# Mutating a minibinder against YjcQ

The target is the YjcQ protein.

Target sequence: MANNDMDILIYKILRYLYECMKNGKTPVLEDFSWDSKLMTIPKRYWMEIVATLIEKGYIEGFAILRNRTKDVGLYIETDPPYKITYEGVGYLNTNSRMEKAKEFCGQAFIAVLSSLIGSII

Starting binder sequence: NRNNERVQRIIEYYHRRFEEAYKKKGLSRAPRFPFDDDGDWNWDDEDIEDLLDFLERLLKKLQ

Modelled complex:
Amino acid sequence: MANNDMDILIYKILRYLYECMKNGKTPVLEDFSWDSKLMTIPKRYWMEIVATLIEKGYIEGFAILRNRTKDVGLYIETDPPYKITYEGVGYLNTNSRMEKAKEFCGQAFIAVLSSLIGSII
Amino acid sequence: NRNNERVQRIIEYYHRRFEEAYKKKGLSRAPRFPFDDDGDWNWDDEDIEDLLDFLERLLKKLQ
């Protein structure tokens, strides 16, 4: 398992949005973007991950357009802000790949997450 | 290519429209388009029609 594996990045995004929800913090794109404290990855890879989470119903707040070759095109941040769905919370908390991602990320990730949320996690 | 230029003009037009709609609602942030502008996209005329329909539907949701 490695820092830029899809499961790790999915875990980080879902966990950030879930902690925002639990702590009443409005999520900010800069906190979980492709160039953020959570990750530094190619923008196209980030867009594919986000599109996947939207298509699976795990997050809301983006609208996805794919061109006819099914490349991820553009998306629009909507108002109200980004959020994790009930289905996303279920996946985050019960899926074995998310459990492995949580173990991999460890306390270093918790420290970063706490600083973004402004609360001890 | 010529279609990439058309796409850029469409995005710029709707970006201004979204900013105006947000200001009228008193909101502090306009929508952002994380559009890939490096020119790698293969846009055909049908893709452009889909883009226009998509952006117009999103704009109507803001109003």

Every structure and binding effect described here is a computer prediction, not a measurement.

## Helix 2 and the loop before it

Q: What does L58→N, near the end of the binder's helix 2, do?

A: The design ranks about level with the start, which remains the template, the best design so far and the base for the next mutation. Leucine rests against target A63 and I76, while the polar asparagine only grazes A63. Elsewhere, binder Y22 gains a hydrogen bond to the target's E77 backbone, and binder D36 loses its salt bridge to target R44.

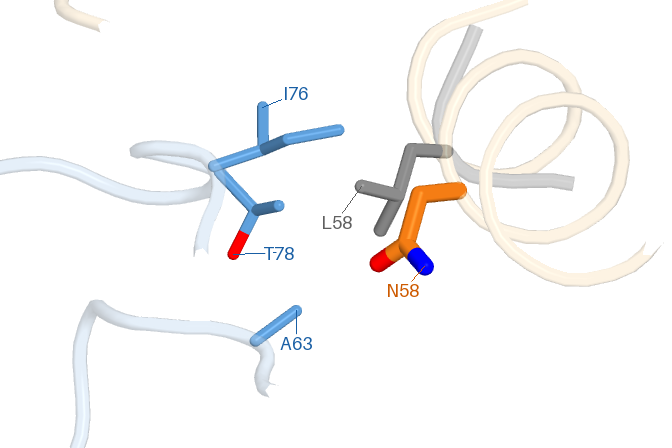
L58→N beside target A63, I76 and T78, with the old side chain gray, the new one orange and target residues blue. In every panel, a dashed line is a polar contact in that particular model; the description keeps to bonds found in a majority of the models.

Q: How does the loop pair P34→V/D36→P fare?

A: It ranks better and becomes the template. Binder P34 lies against target Y75, whereas V34 meets target W34 and M47 and forms a backbone hydrogen bond with L74, possibly helped by the amide hydrogen that proline lacks. Binder position 36 trades its salt bridge with target R44 for nonpolar contact with M47. Neither mutation is tested alone, so the gain belongs to the pair.

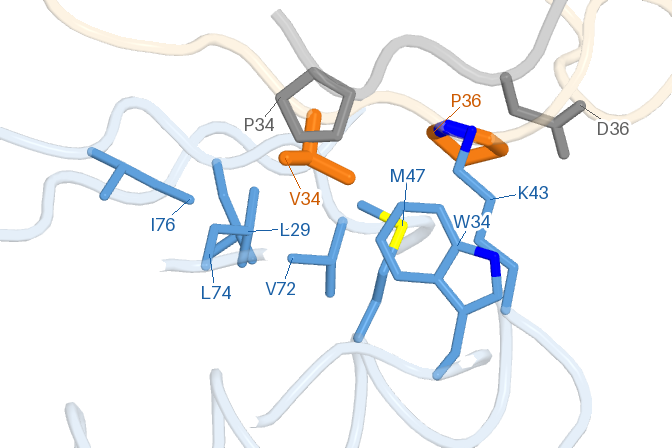
P34→V/D36→P among target W34, K43, M47 and L74.

Q: What about V34→R in the same loop?

A: This is a poorer predicted binder, so valine stays. The complex cannot be modelled reliably, leaving no new contacts to compare. A long, charged side chain plausibly fits badly where valine meets the nonpolar target residues W34 and M47.

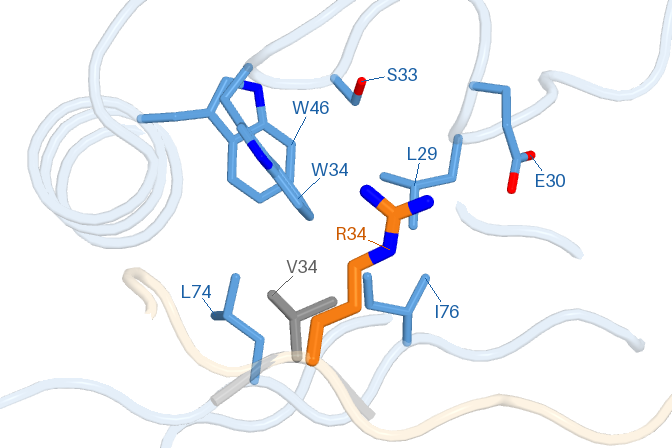
V34→R laid onto the template's pose, near target L29, E30, W34 and W46.

Q: Does F54→I in helix 2 change the ranking?

A: Hardly, and the template keeps F54. Its ring covers target A63, I64, L65 and Y75, while isoleucine contacts R66 instead. Binder F33 and F35 pick up contact with target L65, which may make up for the missing ring.

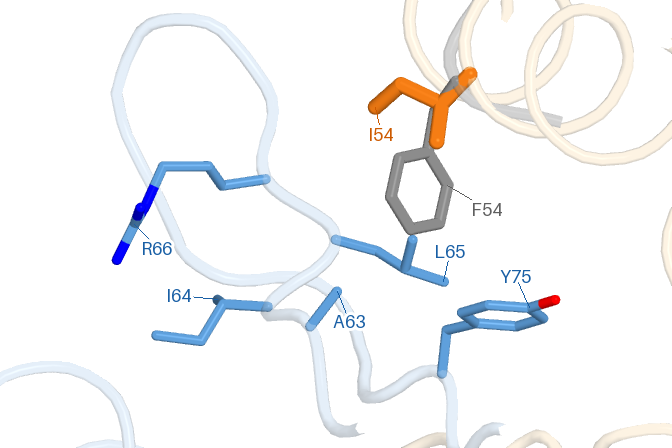
F54→I with target A63, I64, L65, R66 and Y75.

Q: What does L58→N do on the template carrying V34 and P36?

A: Here it ranks far better and is carried forward. Leucine leans on target Y75, and asparagine only brushes A63 and I76, which hardly explains the gain. The cause may lie elsewhere: binder F18 moves from target Y75 to I76, while target E77 gains a salt bridge to binder R29 and a backbone hydrogen bond with binder R32. A mutation that is neutral in one background can matter greatly in another.

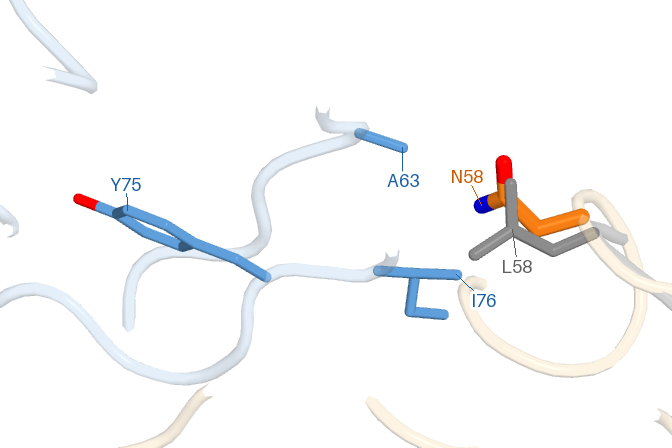
L58→N next to target A63, Y75 and I76.

## The middle of the loop

Q: Where does the loop mutation V34→M rank?

A: It comes out about even with the template and is not kept. Both side chains touch target W34 and F62, and both residues pair their backbone with target Y75. Methionine exchanges contact with target M47 for W46 and Y75. This site seems to accept either nonpolar side chain, with no reward for extra length.

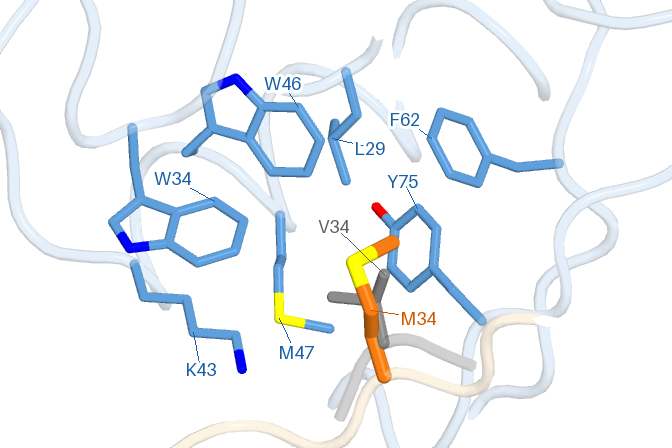
V34→M among target W34, W46, M47, F62 and Y75.

Q: And R32→S, a little earlier in the loop?

A: The design is a far poorer predicted binder, so R32 stays. Arginine lies along target L29 and E77, forms a salt bridge with E30 and pairs its backbone with E77. Serine has only a backbone hydrogen bond, now with target I76. Losing both reach and charge probably accounts for the drop.

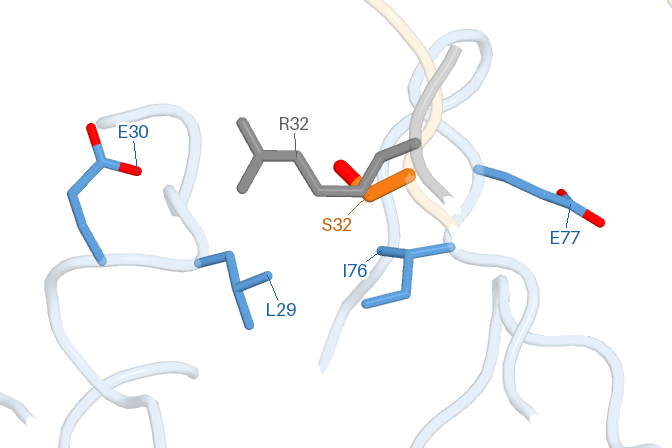
R32→S with target L29, E30, I76 and E77.

## The face of helix 2

Q: How does F54→L in helix 2 compare with the template?

A: It ranks far worse and is dropped. In this template, phenylalanine spans two target strands, touching A63, I64 and L65 on one and L74 and I76 on the other. Leucine reaches only I64 and L65. A new salt bridge between binder D44 and target R68 apparently cannot replace that coverage.

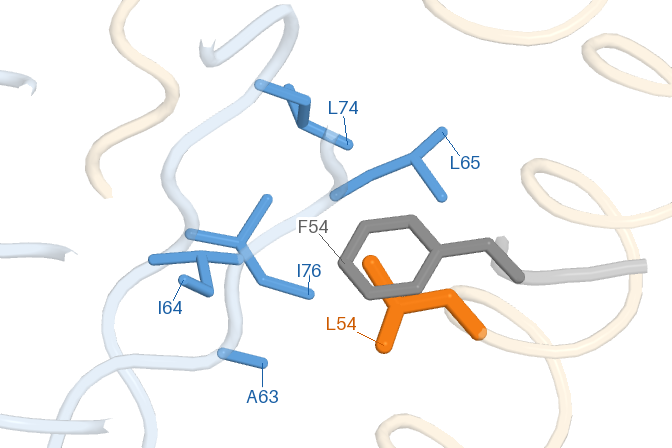
F54→L against target A63, I64, L65, L74 and I76.

Q: What happens with F54→Y, which adds a hydroxyl to the ring?

A: Predicted binding is far poorer, and F54 remains. Tyrosine holds on to target A63, L65 and I76 but loses I64 and L74. The polar hydroxyl may keep the ring from settling on this greasy surface, so being aromatic does not seem to be enough.

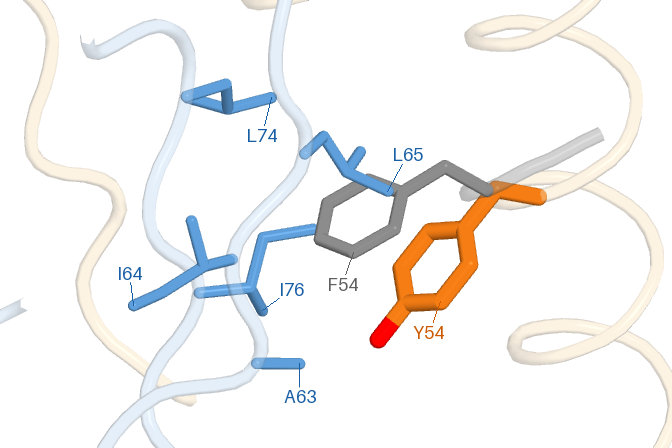
F54→Y alongside target A63, I64, L65, L74 and I76.

## Loop and helix along the target's strands

Q: What is the effect of F33→I in the loop?

A: The design ranks worse and is set aside. Phenylalanine sits on target L74 and I76, whereas the branched isoleucine only skims L65, L74 and Y75. The binder also shifts on the target: its F18 slides from target I76 to Y75, and its R29 loses the salt bridge to target E77.

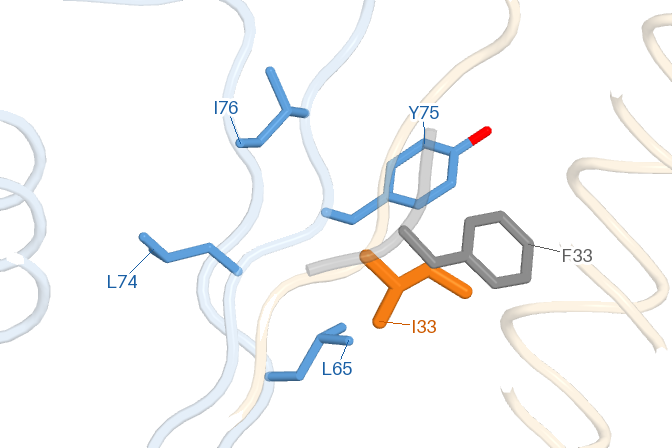
F33→I near target L65, L74, Y75 and I76.

Q: How does F33→L do at that position?

A: It ranks far worse than the template, which keeps F33. Leucine contacts target Y75 in place of L74 and I76. Binder F18 again leaves target I76, and target E77 loses its salt bridge to binder R29 and its backbone pairing with binder R32. Both replacements suggest that the ring helps hold its neighbours in position.

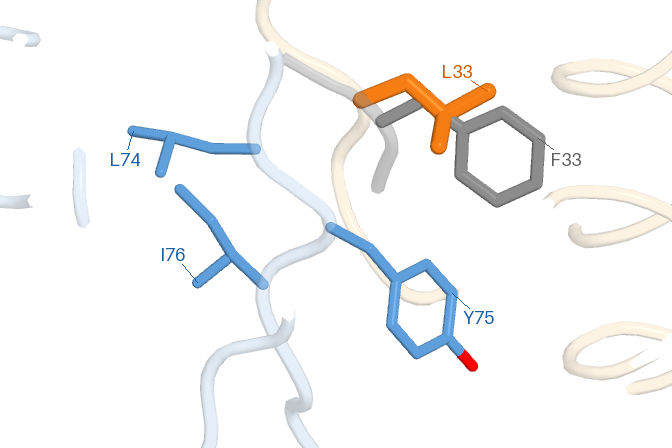
F33→L beside target L74, Y75 and I76.

Q: What comes of L51→P, within helix 2?

A: The result is a far poorer predicted binder, and L51 is retained. Leucine touches target L65, while the proline design has no trustworthy placement on the target. Proline cannot donate a helical backbone hydrogen bond, so it may distort the helix as well as remove a nonpolar contact.

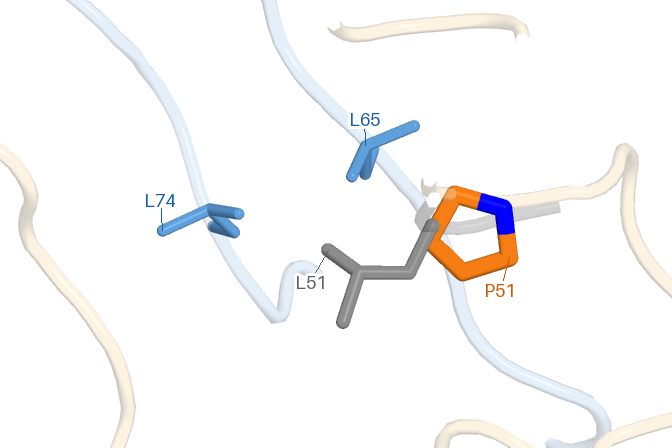
L51→P with target L65 and L74.

Q: What about F54→V, one helical turn along?

A: It ranks far worse and is not adopted. Of the target patch under phenylalanine, valine reaches only L65, and binder F33 loses target L74 too. Valine is probably too small to bridge the strands. The neutral F54→I result comes from an earlier template, where the ring does not touch target L74 or I76 and may have less to lose.

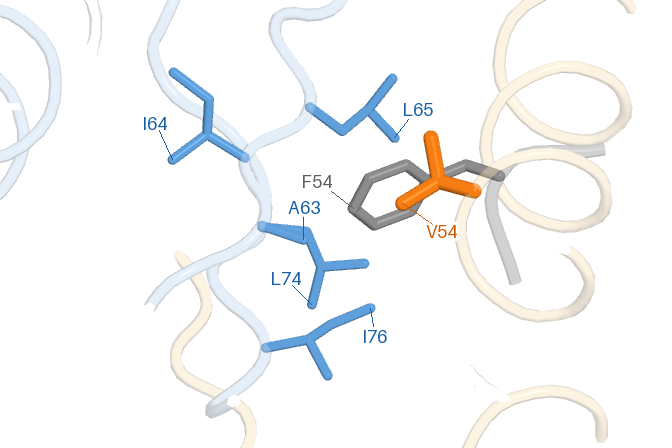
F54→V facing target A63, I64, L65, L74 and I76.

## The start of the loop and helix 1

Q: How does the loop mutation R29→L affect the design?

A: It ranks worse, so arginine stays. R29 forms salt bridges with target E77 and D79, hydrogen-bonds to the T78 backbone and touches P81. Leucine makes no lasting contact with the target, presumably because this acidic stretch offers little to an uncharged, nonpolar side chain.

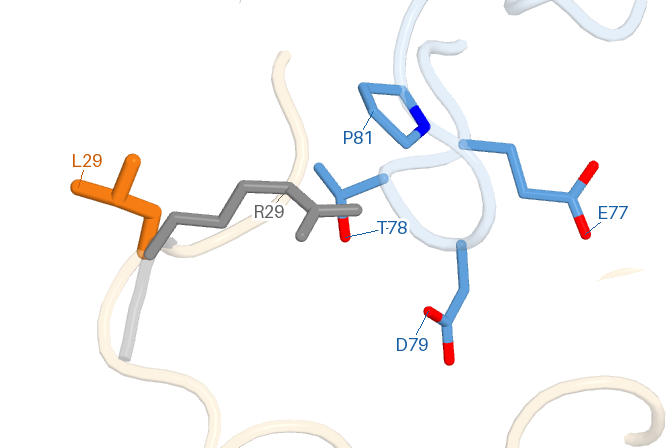
R29→L near target E77, T78, D79 and P81.

Q: And L27→K, close by in the loop?

A: This design is a better predicted binder and becomes the template. Leucine merely rests against target D79, while lysine forms a salt bridge with it. Binder P36 also gains contact with target R44. Matching the aspartate's negative charge is the likely benefit.

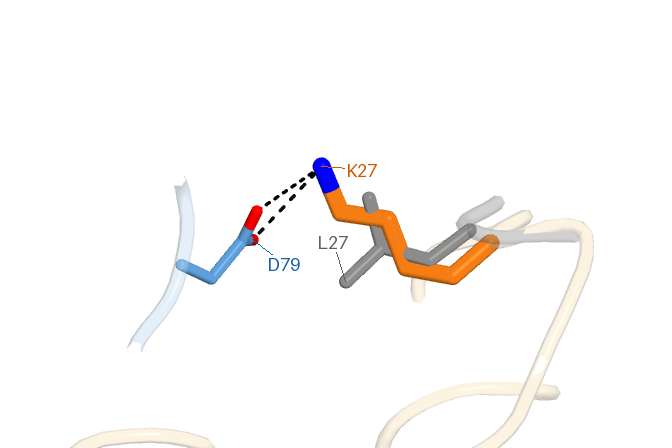
L27→K beside target D79.

Q: What does F18→L do in helix 1?

A: It ranks far worse, and the template keeps F18. Phenylalanine presses on target I76, whereas leucine scarcely reaches Y75. The binder changes position, and target E77 loses its salt bridge to binder R29 and its hydrogen bonds with binder R32. The larger ring may brace the loop against that strand.

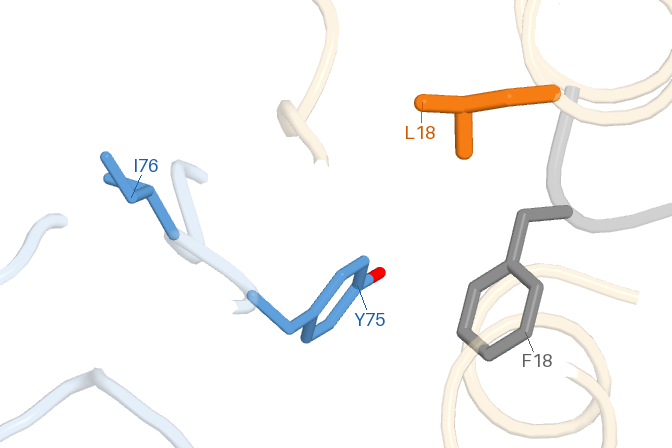
F18→L with target Y75 and I76.

## The whole interface

The best design carries L27→K/P34→V/D36→P/L58→N. It ranks far better than the start, and its interface is predicted with confidence.

Final binder sequence: NRNNERVQRIIEYYHRRFEEAYKKKGKSRAPRFVFPDDGDWNWDDEDIEDLLDFLERNLKKLQ

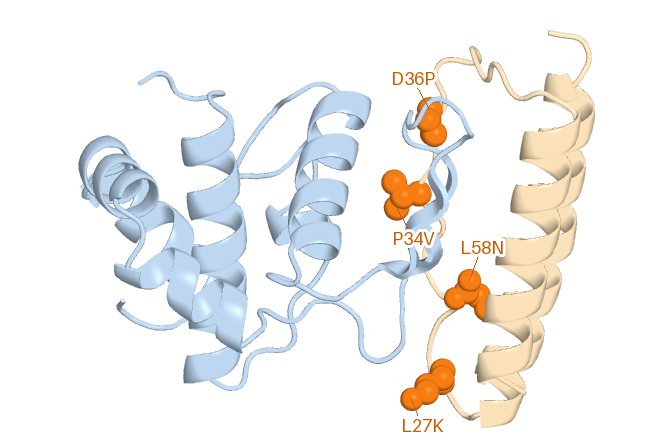
The final complex, with the target pale blue, the binder pale orange and side chains that differ from the start as orange spheres.

The predictions favor broad nonpolar coverage of the target's strands, especially L65, L74 and I76. Phenylalanines at binder positions 18, 33 and 54 provide it, supported by L51 and L55. Binder position 34 suits valine or methionine against target W34 and F62, with its backbone paired to Y75. Asparagine is favored over leucine at binder position 58, but only in the background carrying V34 and P36.

Around this core, the predictions favor complementary charges: binder K27, R29 and R32 meet target D79, E77 and E30, respectively. In the model, binder D37 and D38 also pair with target K43 and R44, and binder E46 and D50 with target R68, although no mutation tests those acidic residues.

The changes to avoid in the binder, on these predictions, are smaller aliphatic side chains in place of those phenylalanines in the final arrangement, tyrosine at 54, arginine at 34, proline at 51 within helix 2, and loss of the long, positive side chains at 29 and 32.